# Substitutions in a nanobody directed at a *Nostoc linckia* surface-adhesin protein E-like domain

The target was a surface-adhesin protein E-like domain-containing protein from *Nostoc linckia*, possibly represented here by a single domain. The site spanned strands and adjoining loops, where aromatic and aliphatic side chains lay among polar ones.

Target sequence: MSVIAWSFFSFSAWGQRPQENRFLEVANGQNGDRVYVQLDSIKKRNRYGENKVYFSQITLYGQMQLNKSIKSSSSYTADCNNQTLTLHRYATYDASNKLLFNVYYGTPSTPNPPTQKVATDTVGYASWQYVCKQSNEGRR

Starting nanobody (VHH) sequence: QVQLQESGGGLVQPGGSLRLSCAASGTISNIPFMGWYRQAPGKERELVASILIGGKTYYAESVEGRFTISRDNVKNTLYLQMNSLKPEDTAMYYCRDLVLDSWGQGTQVTVSS

Computed backbone of the complex, before any changes:
């Protein structure tokens, strides 16, 4: 059981199980989207006067997207001094946890990651506020 | 902040055409996933068309063949060309960045004789 069944089936299903990661719901979008910060992904990058936090996020869509995506995974750097999020990676998955679409920034084909100042009443602000407040309280 | 502003809505006869525009304050060419939504009175907001960073497009069944989503990276604008409009297309139309969850304020489309 543990040798073969876990290798092929459980890795795909098990890789999405919450018990390896803690997730905190930080926001709901207008279309029933639910947004979770992956707590064990939060890493401080406080060098040379920078106040930046790397983190990963999962969005469960309230409506299936037209490409059959029901959720996405994304990775960001939060700039806590400038109130921005920079997207490094974005991927979407169907109901069977099959990868449907992804992009990695900082490659020759996609070199310029989008950076956005986050407005107070947005989902992005909720994530930014949480990770920047968490980082400040844990900062030495 | 990327601000999105829709325009191009209006009143049109059945069978007519409109082109909606979504102007962005920030660059849209590197946004992975954008779309147009609509909301009719008393209904939930629904997805109409989507476009990926690589240019692949998707449409709701109710509009496929009649609507075309496109992106002009020089003008930094997302478009929705709507042809063969029907009264059922009457709604407030919204532009959205699905990644950072930015929405415009909407533009009204009314299809009526």
């Amino acid at each position: 059981m543990s040798v073969i069944a876990w290798s092929f089936f459980s890795f795909s299903a098990w890789g999405q199980r919450p018990q390896e990661n803690r997730f905190l719901e930080v926001a709901n979008g207008q279309n029933g989207d639910r947004v979770y910060v992956q707590l064990d992904s939060i890493k401080k990058r406080n060098r040379y006067g920078e106040n930046k936090v790397y983190f990963s996020q999962i969005t469960l869509y309230g409506q299936m997207q037209l490409n059959k995506s029901i959720k996405s995974s994304s990775s960001y750097t939060a700039d806590c001094n400038n109130q921005t999020l920079t997207l490094h990676r974005y991927a979407t998955y169907d109901a069977s946890n099959k990868l449907l679409f992804n992009v990695y920034y900082g490659t020759p084909s996609t070199p310029n990651p989008p950076t956005q100042k986050v407005a107070t009443d947005t989902v992005g602000y909720a994530s930014w506020q949480y990770v920047c407040k968490q980082s400040n309280e844990g900062r030495r | 902040q990327v601000q999105l502003q829709e325009s191009g809505g209006g009143l049109v006869q059945p069978g007519g055409s409109l082109r909606l525009s979504c102007a962005a304050s920030g660059t849209i060419s590197n946004i992975p996933f954008m779309g147009w939504y609509r909301q009719a009175p008393g209904k939930e907001r629904e997805l109409v068309a989507s476009i990926l960073i690589g240019g692949k497009t998707y449409y709701a069944e109710s509009v496929e063949g009649r609507f075309t989503i496109s992106r002009d990276n020089v003008k930094n604008t997302l478009y929705l060309q709507m042809n063969s409009l029907k009264p059922e297309d009457t709604a407030m139309y919204y532009c959205r960045d699905l990644v950072l969850d930015s929405w415009g304020q909407g533009t009204q489309v009314t299809v009526s004789s």

All structures and binding effects were computed rather than measured, and may be mistaken. Numbering is sequential along each chain and follows no antibody scheme. Each variant was made from, and compared with, the best binder up to that point, called the working design.

## Phe33Met/Ile53Ala/Val99Ile

In the starting binder, Phe33 (CDR1) lay against target Gln65, Asn67 and Tyr90, and Ile53 (CDR2) against target Phe101. Val99 (CDR3) touched target Leu87 and Tyr90 and hydrogen-bonded through its backbone to target Tyr76. Predicted affinity following Phe33Met/Ile53Ala/Val99Ile turned out far lower, and the starting design was retained. The nanobody docked differently, with Met33 on target Ile70 and Lys71, and Ile99 on target Phe23, Ile58 and Lys71. The substitutions together probably spoiled the original fit.

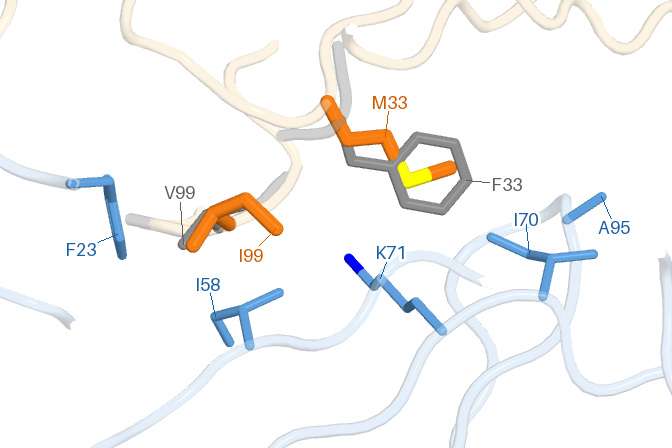
Phe33Met and Val99Ile near target Phe23, Ile58, Ile70 and Lys71, with the earlier binder superposed on the variant (old side chains gray, new ones orange, target residues blue). The close-ups each come from a single predicted structure, whose polar contacts are dashed; only those that persist from model to model count as bonds in the text.

## Ile31Leu/Tyr58Phe

Binder Ile31 (CDR1) only grazed target Tyr105, while Tyr58 (CDR2) rested on target Leu66 and Asn67. Ile31Leu/Tyr58Phe raised predicted affinity, and this variant became the working design. Leu31 reached target Pro114, and Phe58 kept the tyrosine's partners. Leucine's shape may have suited the proline ring, and the tyrosine hydroxyl seemed dispensable, but neither substitution was tested alone.

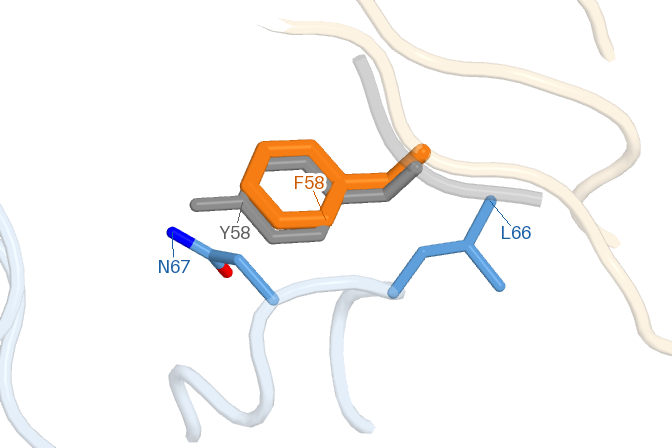
Tyr58Phe beside target Leu66 and Asn67.

## Asn30Trp/Ile53Tyr/Leu100Ile

Binder Asn30 (CDR1) hydrogen-bonded to target Tyr105 and the Asn112 backbone, and touched target Pro114. Ile53 contacted target Phe101 and Tyr105, and Leu100 (CDR3) met target Tyr76 and Gln116. With Asn30Trp/Ile53Tyr/Leu100Ile, the complex was predicted to be about as stable as before, so the working design stood. Both new aromatic rings reached target Thr110, but Trp30 lacked the bond to target Asn112 and Ile100 lost target Tyr76. Gains and losses may have cancelled.

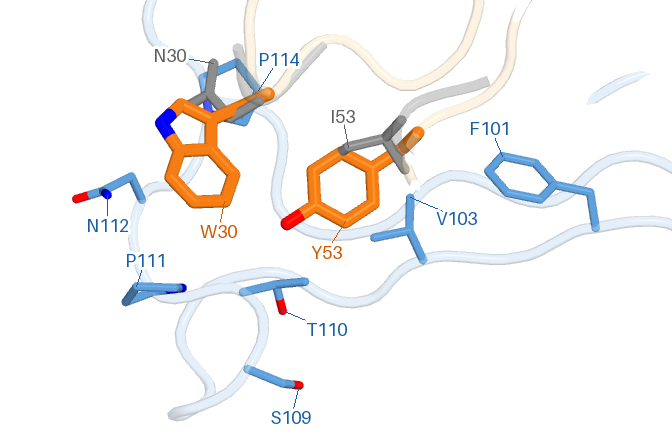
Asn30Trp and Ile53Tyr with target Phe101, Val103, Thr110, Pro111 and Asn112.

## Asp97Asn

Binder Asp97 (CDR3) made only marginal contact with target Gln116. Computed affinity following Asp97Asn turned out higher, and the substitution was carried forward. Asn97 formed a hydrogen bond to that glutamine. A neutral amide, able to donate as well as accept hydrogen bonds, may have suited this spot better than a carboxylate, through either the new bond or the removal of charge.

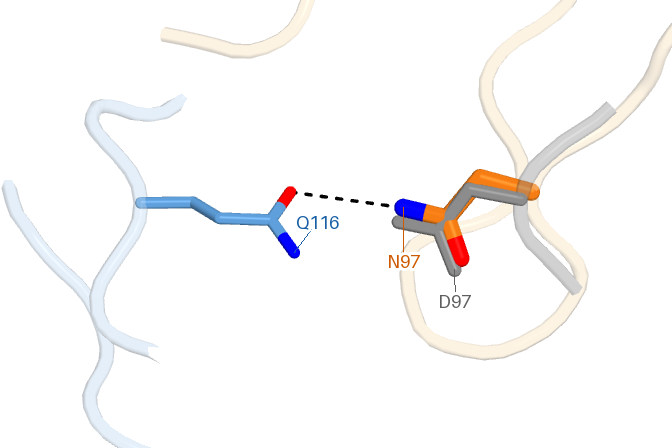
Asp97Asn beside target Gln116.

## Asn97Ser/Leu98Val/Ser102Thr

In CDR3, Asn97 bonded to target Gln116, Leu98 leaned on target Gln65, and Ser102 brushed target Thr122. Asn97Ser/Leu98Val/Ser102Thr left modelled affinity essentially unchanged and was not adopted. Ser97 had no lasting contact, Val98 met target Tyr90, and Thr102 remained peripheral. New hydrogen bonds elsewhere, to target Gln63 and Val123, may have compensated, or the Asn97 bond may have mattered little.

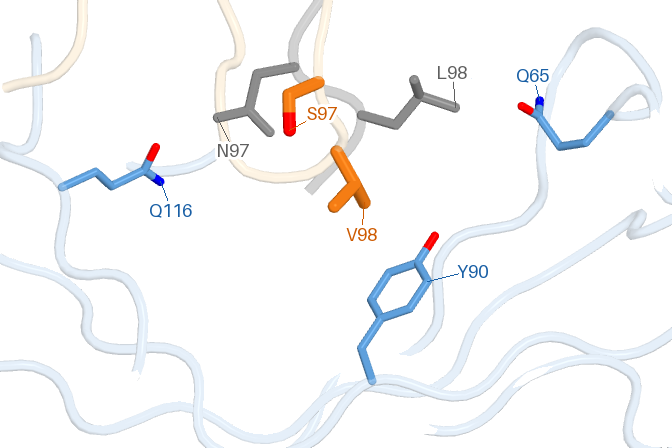
Leu98Val and Asn97Ser with target Gln65, Tyr90 and Gln116.

## Tyr59Lys/Val99Ser

Binder Tyr59 (CDR2) scarcely reached target Leu66, while Val99 engaged target Tyr76 and Tyr90. With Tyr59Lys/Val99Ser, the complex was expected to be about equally stable, and the working design was kept. Lys59 stayed marginal, and Ser99 preserved both of valine's interactions. The bond to target Tyr76 came from the binder backbone, which probably helped make the smaller, polar side chain tolerable.

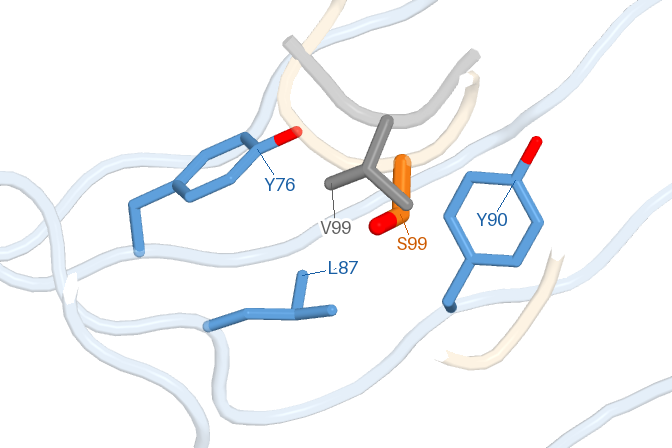
Val99Ser with target Tyr76, Leu87 and Tyr90.

## Asn30Tyr/Leu100Ile

Binder Asn30 engaged target Tyr105, Asn112 and Pro114, and Leu100 lay on target Tyr76 and Gln116. Predicted affinity following Asn30Tyr/Leu100Ile came out lower, and the variant was set aside. Tyr30 touched target Pro111 and Asn112 but gave up the hydrogen bond to the latter and the contact with target Pro114. Ile100 exchanged target Tyr76 for packing and a backbone hydrogen bond with target Gly124. These new interactions apparently did not repay those lost.

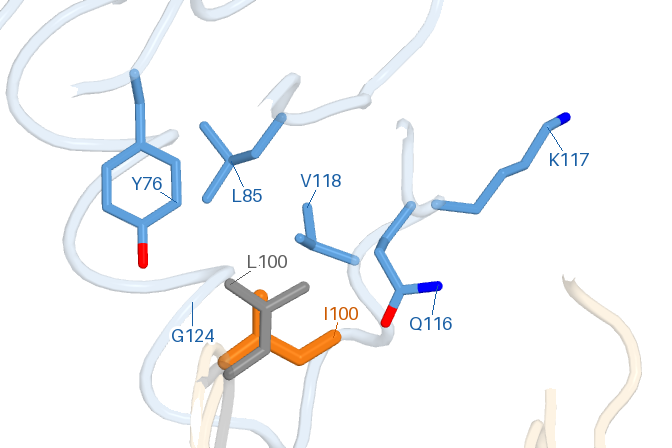
Leu100Ile with target Tyr76, Gln116 and Gly124.

## Leu52Phe/Phe58Ser/Tyr59Arg

In CDR2, Leu52 touched target Phe101, Phe58 covered target Leu66 and Asn67, and Tyr59 grazed target Leu66. Leu52Phe/Phe58Ser/Tyr59Arg lowered predicted affinity and was not kept. Phe52 gained target Asn67, Ser58 lost it, and Arg59 stayed marginal. Binder Phe33 also parted from target Gln65, Asn67 and Tyr90, suggesting that moving aromatic bulk within CDR2 disturbed neighbouring packing.

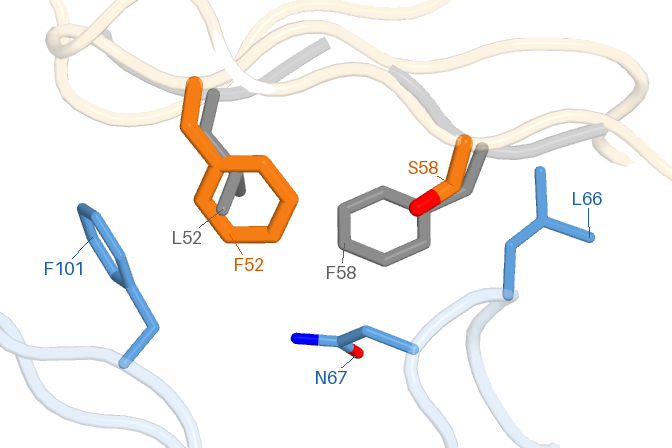
Phe58Ser and Leu52Phe with target Leu66, Asn67 and Phe101.

## Phe33Leu/Leu98Gly

Binder Phe33 contacted target Gln65, Asn67, Tyr90 and Thr92, and Leu98 also touched target Gln65. With Phe33Leu/Leu98Gly, the modelled complex was about as stable as before, and the working design stood. Leu33 retained only target Tyr90, and Gly98 had no persistent partner. The contacts did not explain why losing this much packing cost so little.

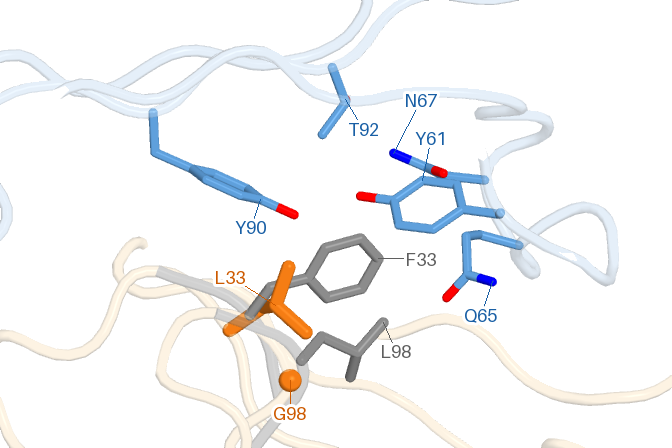
Phe33Leu and Leu98Gly with target Gln65, Asn67, Tyr90 and Thr92.

## Leu31Ile/Phe58Tyr/Leu100Asp

Binder Leu31 rested on target Pro114, Phe58 on target Leu66 and Asn67, and Leu100 on target Tyr76 and Gln116. Computed affinity following Leu31Ile/Phe58Tyr/Leu100Asp turned out far lower, and the variant was discarded. The binder shifted, bringing Asp100 against target Lys52 and near the like-charged target Glu50. A carboxylate was probably costly to bury in leucine's place, although the accompanying reversions also undid an earlier gain.

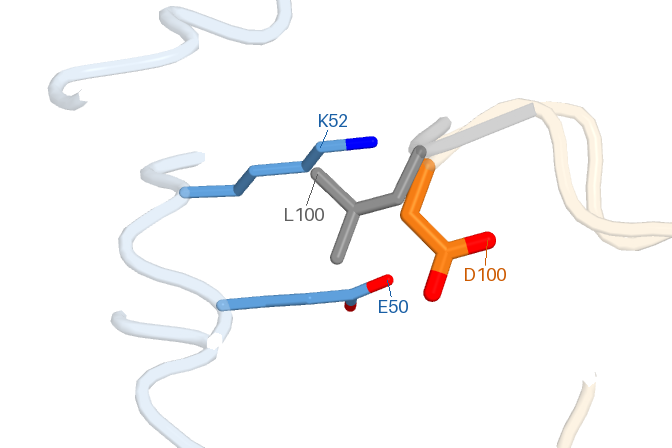
Leu100Asp near target Glu50 and Lys52, with the earlier binder superposed on the variant.

## Leu98Met/Ser102Arg

Binder Leu98 lay against target Gln65, and Ser102 skimmed target Thr122. Leu98Met/Ser102Arg reduced predicted affinity and was not adopted. Arg102 formed a salt bridge with target Asp121, but Met98 hardly reached target Gln65, and binder Phe33 and Leu47 lost that residue. Looser packing around this target loop may have outweighed the new charge pair.

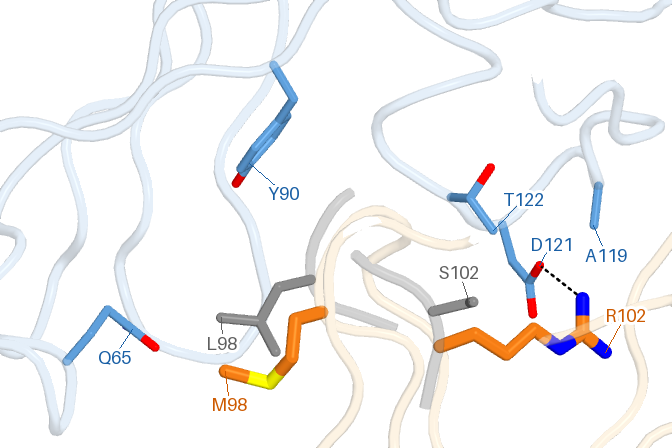
Leu98Met and Ser102Arg with target Gln65, Asp121 and Thr122.

## Ser50Trp/Arg96His/Leu100Ser

Binder Ser50 (CDR2) lightly touched target Leu66, Arg96 (CDR3) formed a salt bridge with target Asp33, and Leu100 met target Tyr76 and Gln116. With Ser50Trp/Arg96His/Leu100Ser, the complex was predicted to be far less stable, and the variant was dropped. It could not be placed reliably on the target. Loss of the positive charge, loss of leucine's packing and crowding by tryptophan were all possible causes.

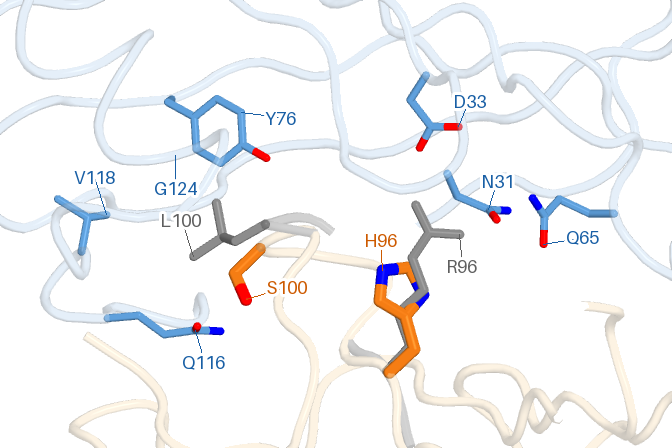
Leu100Ser and Arg96His superposed on the working design's pose, with target Asp33, Tyr76 and Gln116.

## Ile53Leu/Asn97Asp/Leu100Phe

Binder Ile53 touched target Phe101 and Tyr105, Asn97 bonded to target Gln116, and Leu100 contacted target Tyr76 and Gln116. Predicted affinity following Ile53Leu/Asn97Asp/Leu100Phe turned out higher, making this the working design. Phe100 kept leucine's partners and added target Pro114, while binder Leu98 gained target Tyr61. Leu53 held only target Tyr105, and the hydrogen bonds from binder positions 97 and 99 disappeared. The larger ring plausibly filled the site well enough to offset reversing Asp97Asn, though its contribution was not isolated.

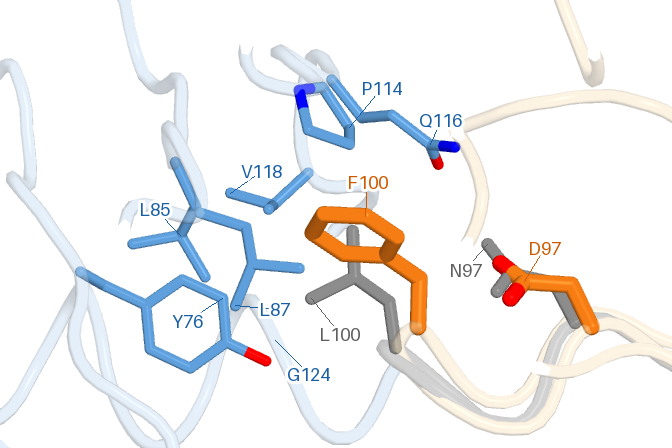
Leu100Phe and Asn97Asp with target Tyr76, Leu85, Leu87, Pro114 and Gln116.

## Leu53Tyr/Arg96Ala

Binder Leu53 rested on target Tyr105, and Arg96 paired with target Asp33. Leu53Tyr/Arg96Ala sharply lowered modelled affinity and was rejected. The nanobody took another pose, in which neither new residue held a contact. Because Tyr53 had been tolerated in an earlier combination, removal of the salt bridge was the likelier cause.

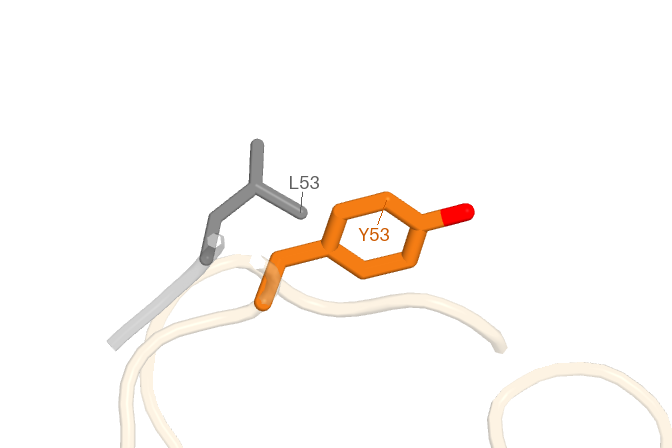
Leu53Tyr, with the earlier binder superposed on the variant and no target residue near enough to draw.

## Ser102Tyr

Binder Ser102 now lay just within reach of target Gln116. With Ser102Tyr, the complex was expected to be about as stable as before, and serine was retained. Tyr102 leaned on target Gln116 and hydrogen-bonded to the backbone of target Lys117, while binder Gln1 lost its bond to that lysine. One interaction may simply have replaced another.

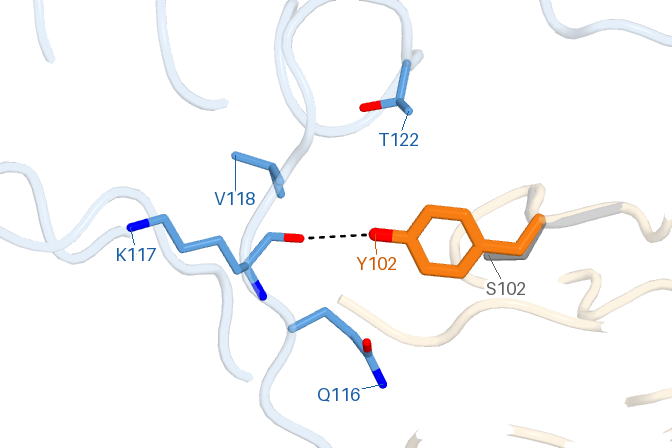
Ser102Tyr with target Gln116 and Lys117.

## Arg96His/Val99Trp/Asp101Ala

Binder Arg96 paired with target Asp33, and Val99 touched target Leu87 and Tyr90. Asp101 (CDR3) bonded to the backbone of target Gln30 but sat near the like-charged target Asp33. Computed affinity following Arg96His/Val99Trp/Asp101Ala came out lower, and the working design stood. Trp99 packed broadly and hydrogen-bonded to target Tyr76, whereas His96 and Ala101 made no steady contact. Binder Phe100 lost target Tyr76 and Pro114, both now touched by Trp99. The tryptophan thus seemed to compete with its neighbour without making up for the lost polar interactions.

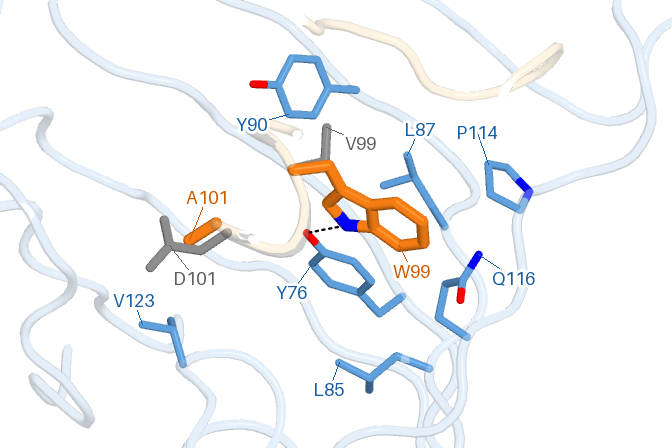
Val99Trp and Asp101Ala with target Tyr76, Leu87, Tyr90, Pro114 and Gln116.

## Phe33Tyr/Arg96Tyr/Phe100Ile

Binder Phe33 contacted target Gln65, Asn67, Tyr90 and Thr92, Arg96 bridged to target Asp33, and Phe100 covered target Tyr76, Pro114 and Gln116. Phe33Tyr/Arg96Tyr/Phe100Ile greatly reduced predicted affinity and was not kept. No dependable pose emerged, so new contacts could not be assigned. Losing both the arginine's charge and the Phe100 ring may have left CDR3 poorly anchored.

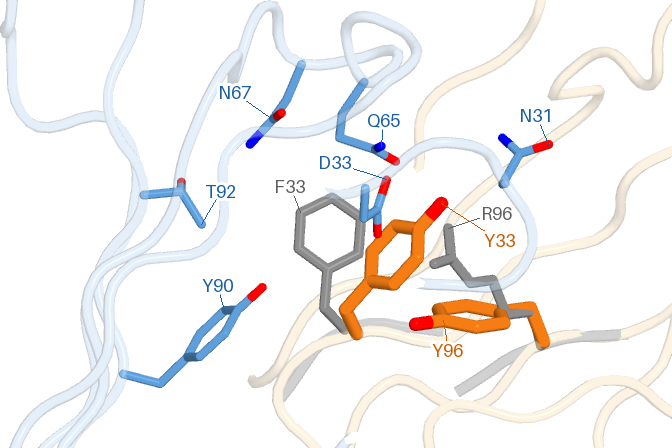
Phe33Tyr and Arg96Tyr superposed on the working design's pose, with target Asp33, Gln65, Asn67 and Tyr90.

## Leu53Asn/Asp97Glu/Ser102Asn

Binder Leu53 lay on target Tyr105, while Asp97 and Ser102 both grazed target Gln116. With Leu53Asn/Asp97Glu/Ser102Asn, the complex was predicted to be about equally stable, and the working design was unchanged. Asn53 and Glu97 made only slight contacts, and Asn102 hydrogen-bonded to target Gln116. That bond may have helped balance the reduced packing at binder positions 33 and 53.

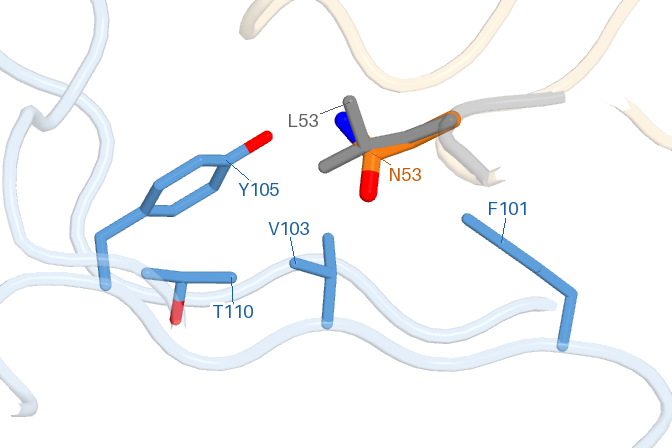
Leu53Asn with target Phe101, Val103 and Tyr105.

## Ile31Leu/Ile53Leu/Tyr58Phe/Leu100Phe

The best design overall carried these four substitutions, Asp97Asn having been adopted and later reversed. It was predicted to bind far better than the starting nanobody, and its interface was modelled with confidence.

Final sequence: QVQLQESGGGLVQPGGSLRLSCAASGTISNLPFMGWYRQAPGKERELVASILLGGKTFYAESVEGRFTISRDNVKNTLYLQMNSLKPEDTAMYYCRDLVFDSWGQGTQVTVSS

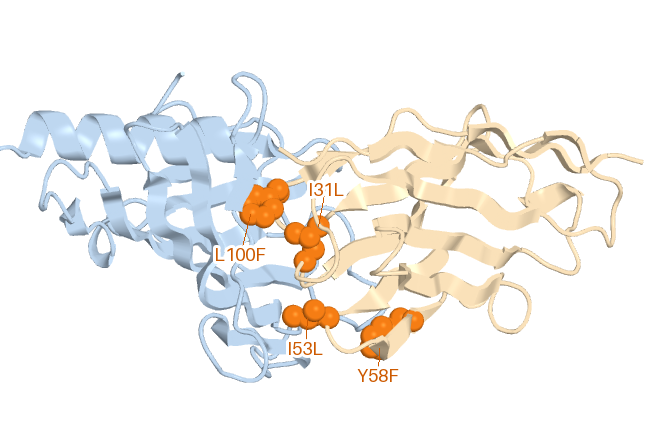
The final complex, with the target in pale blue, the binder in pale orange and side chains that differ from the start as orange spheres.

The predictions favored arginine at binder position 96, opposite target Asp33. Every variant replacing it fared worse, although each carried other substitutions. They also favored a large hydrophobic residue at binder position 100, against target Tyr76, Pro114 and Gln116. Phenylalanine occupied it in the best design, and no variant with isoleucine there improved. Binder Leu31 and Phe58 were favored as a pair, supplying nonpolar surfaces to target Pro114 and to target Leu66 and Asn67, respectively. Binder Pro32, never varied, covered target Leu87, Tyr90 and Phe101, while Asn30 supplied a hydrogen bond to target Asn112 that aromatic replacements lost.

Binder positions 53, 97, 98 and 102 were more permissive, and leucine at 33 and serine at 99 were tolerated in combinations. Asparagine at 97 helped on its own but was never tested alongside Phe100. The predictions disfavored combinations that removed Arg96, put aspartate or serine at 100, or traded the ring at 58 for one at 52. Extra hydrogen bonds or a salt bridge at the edge of the site were not enough to raise predicted affinity when established contacts were lost.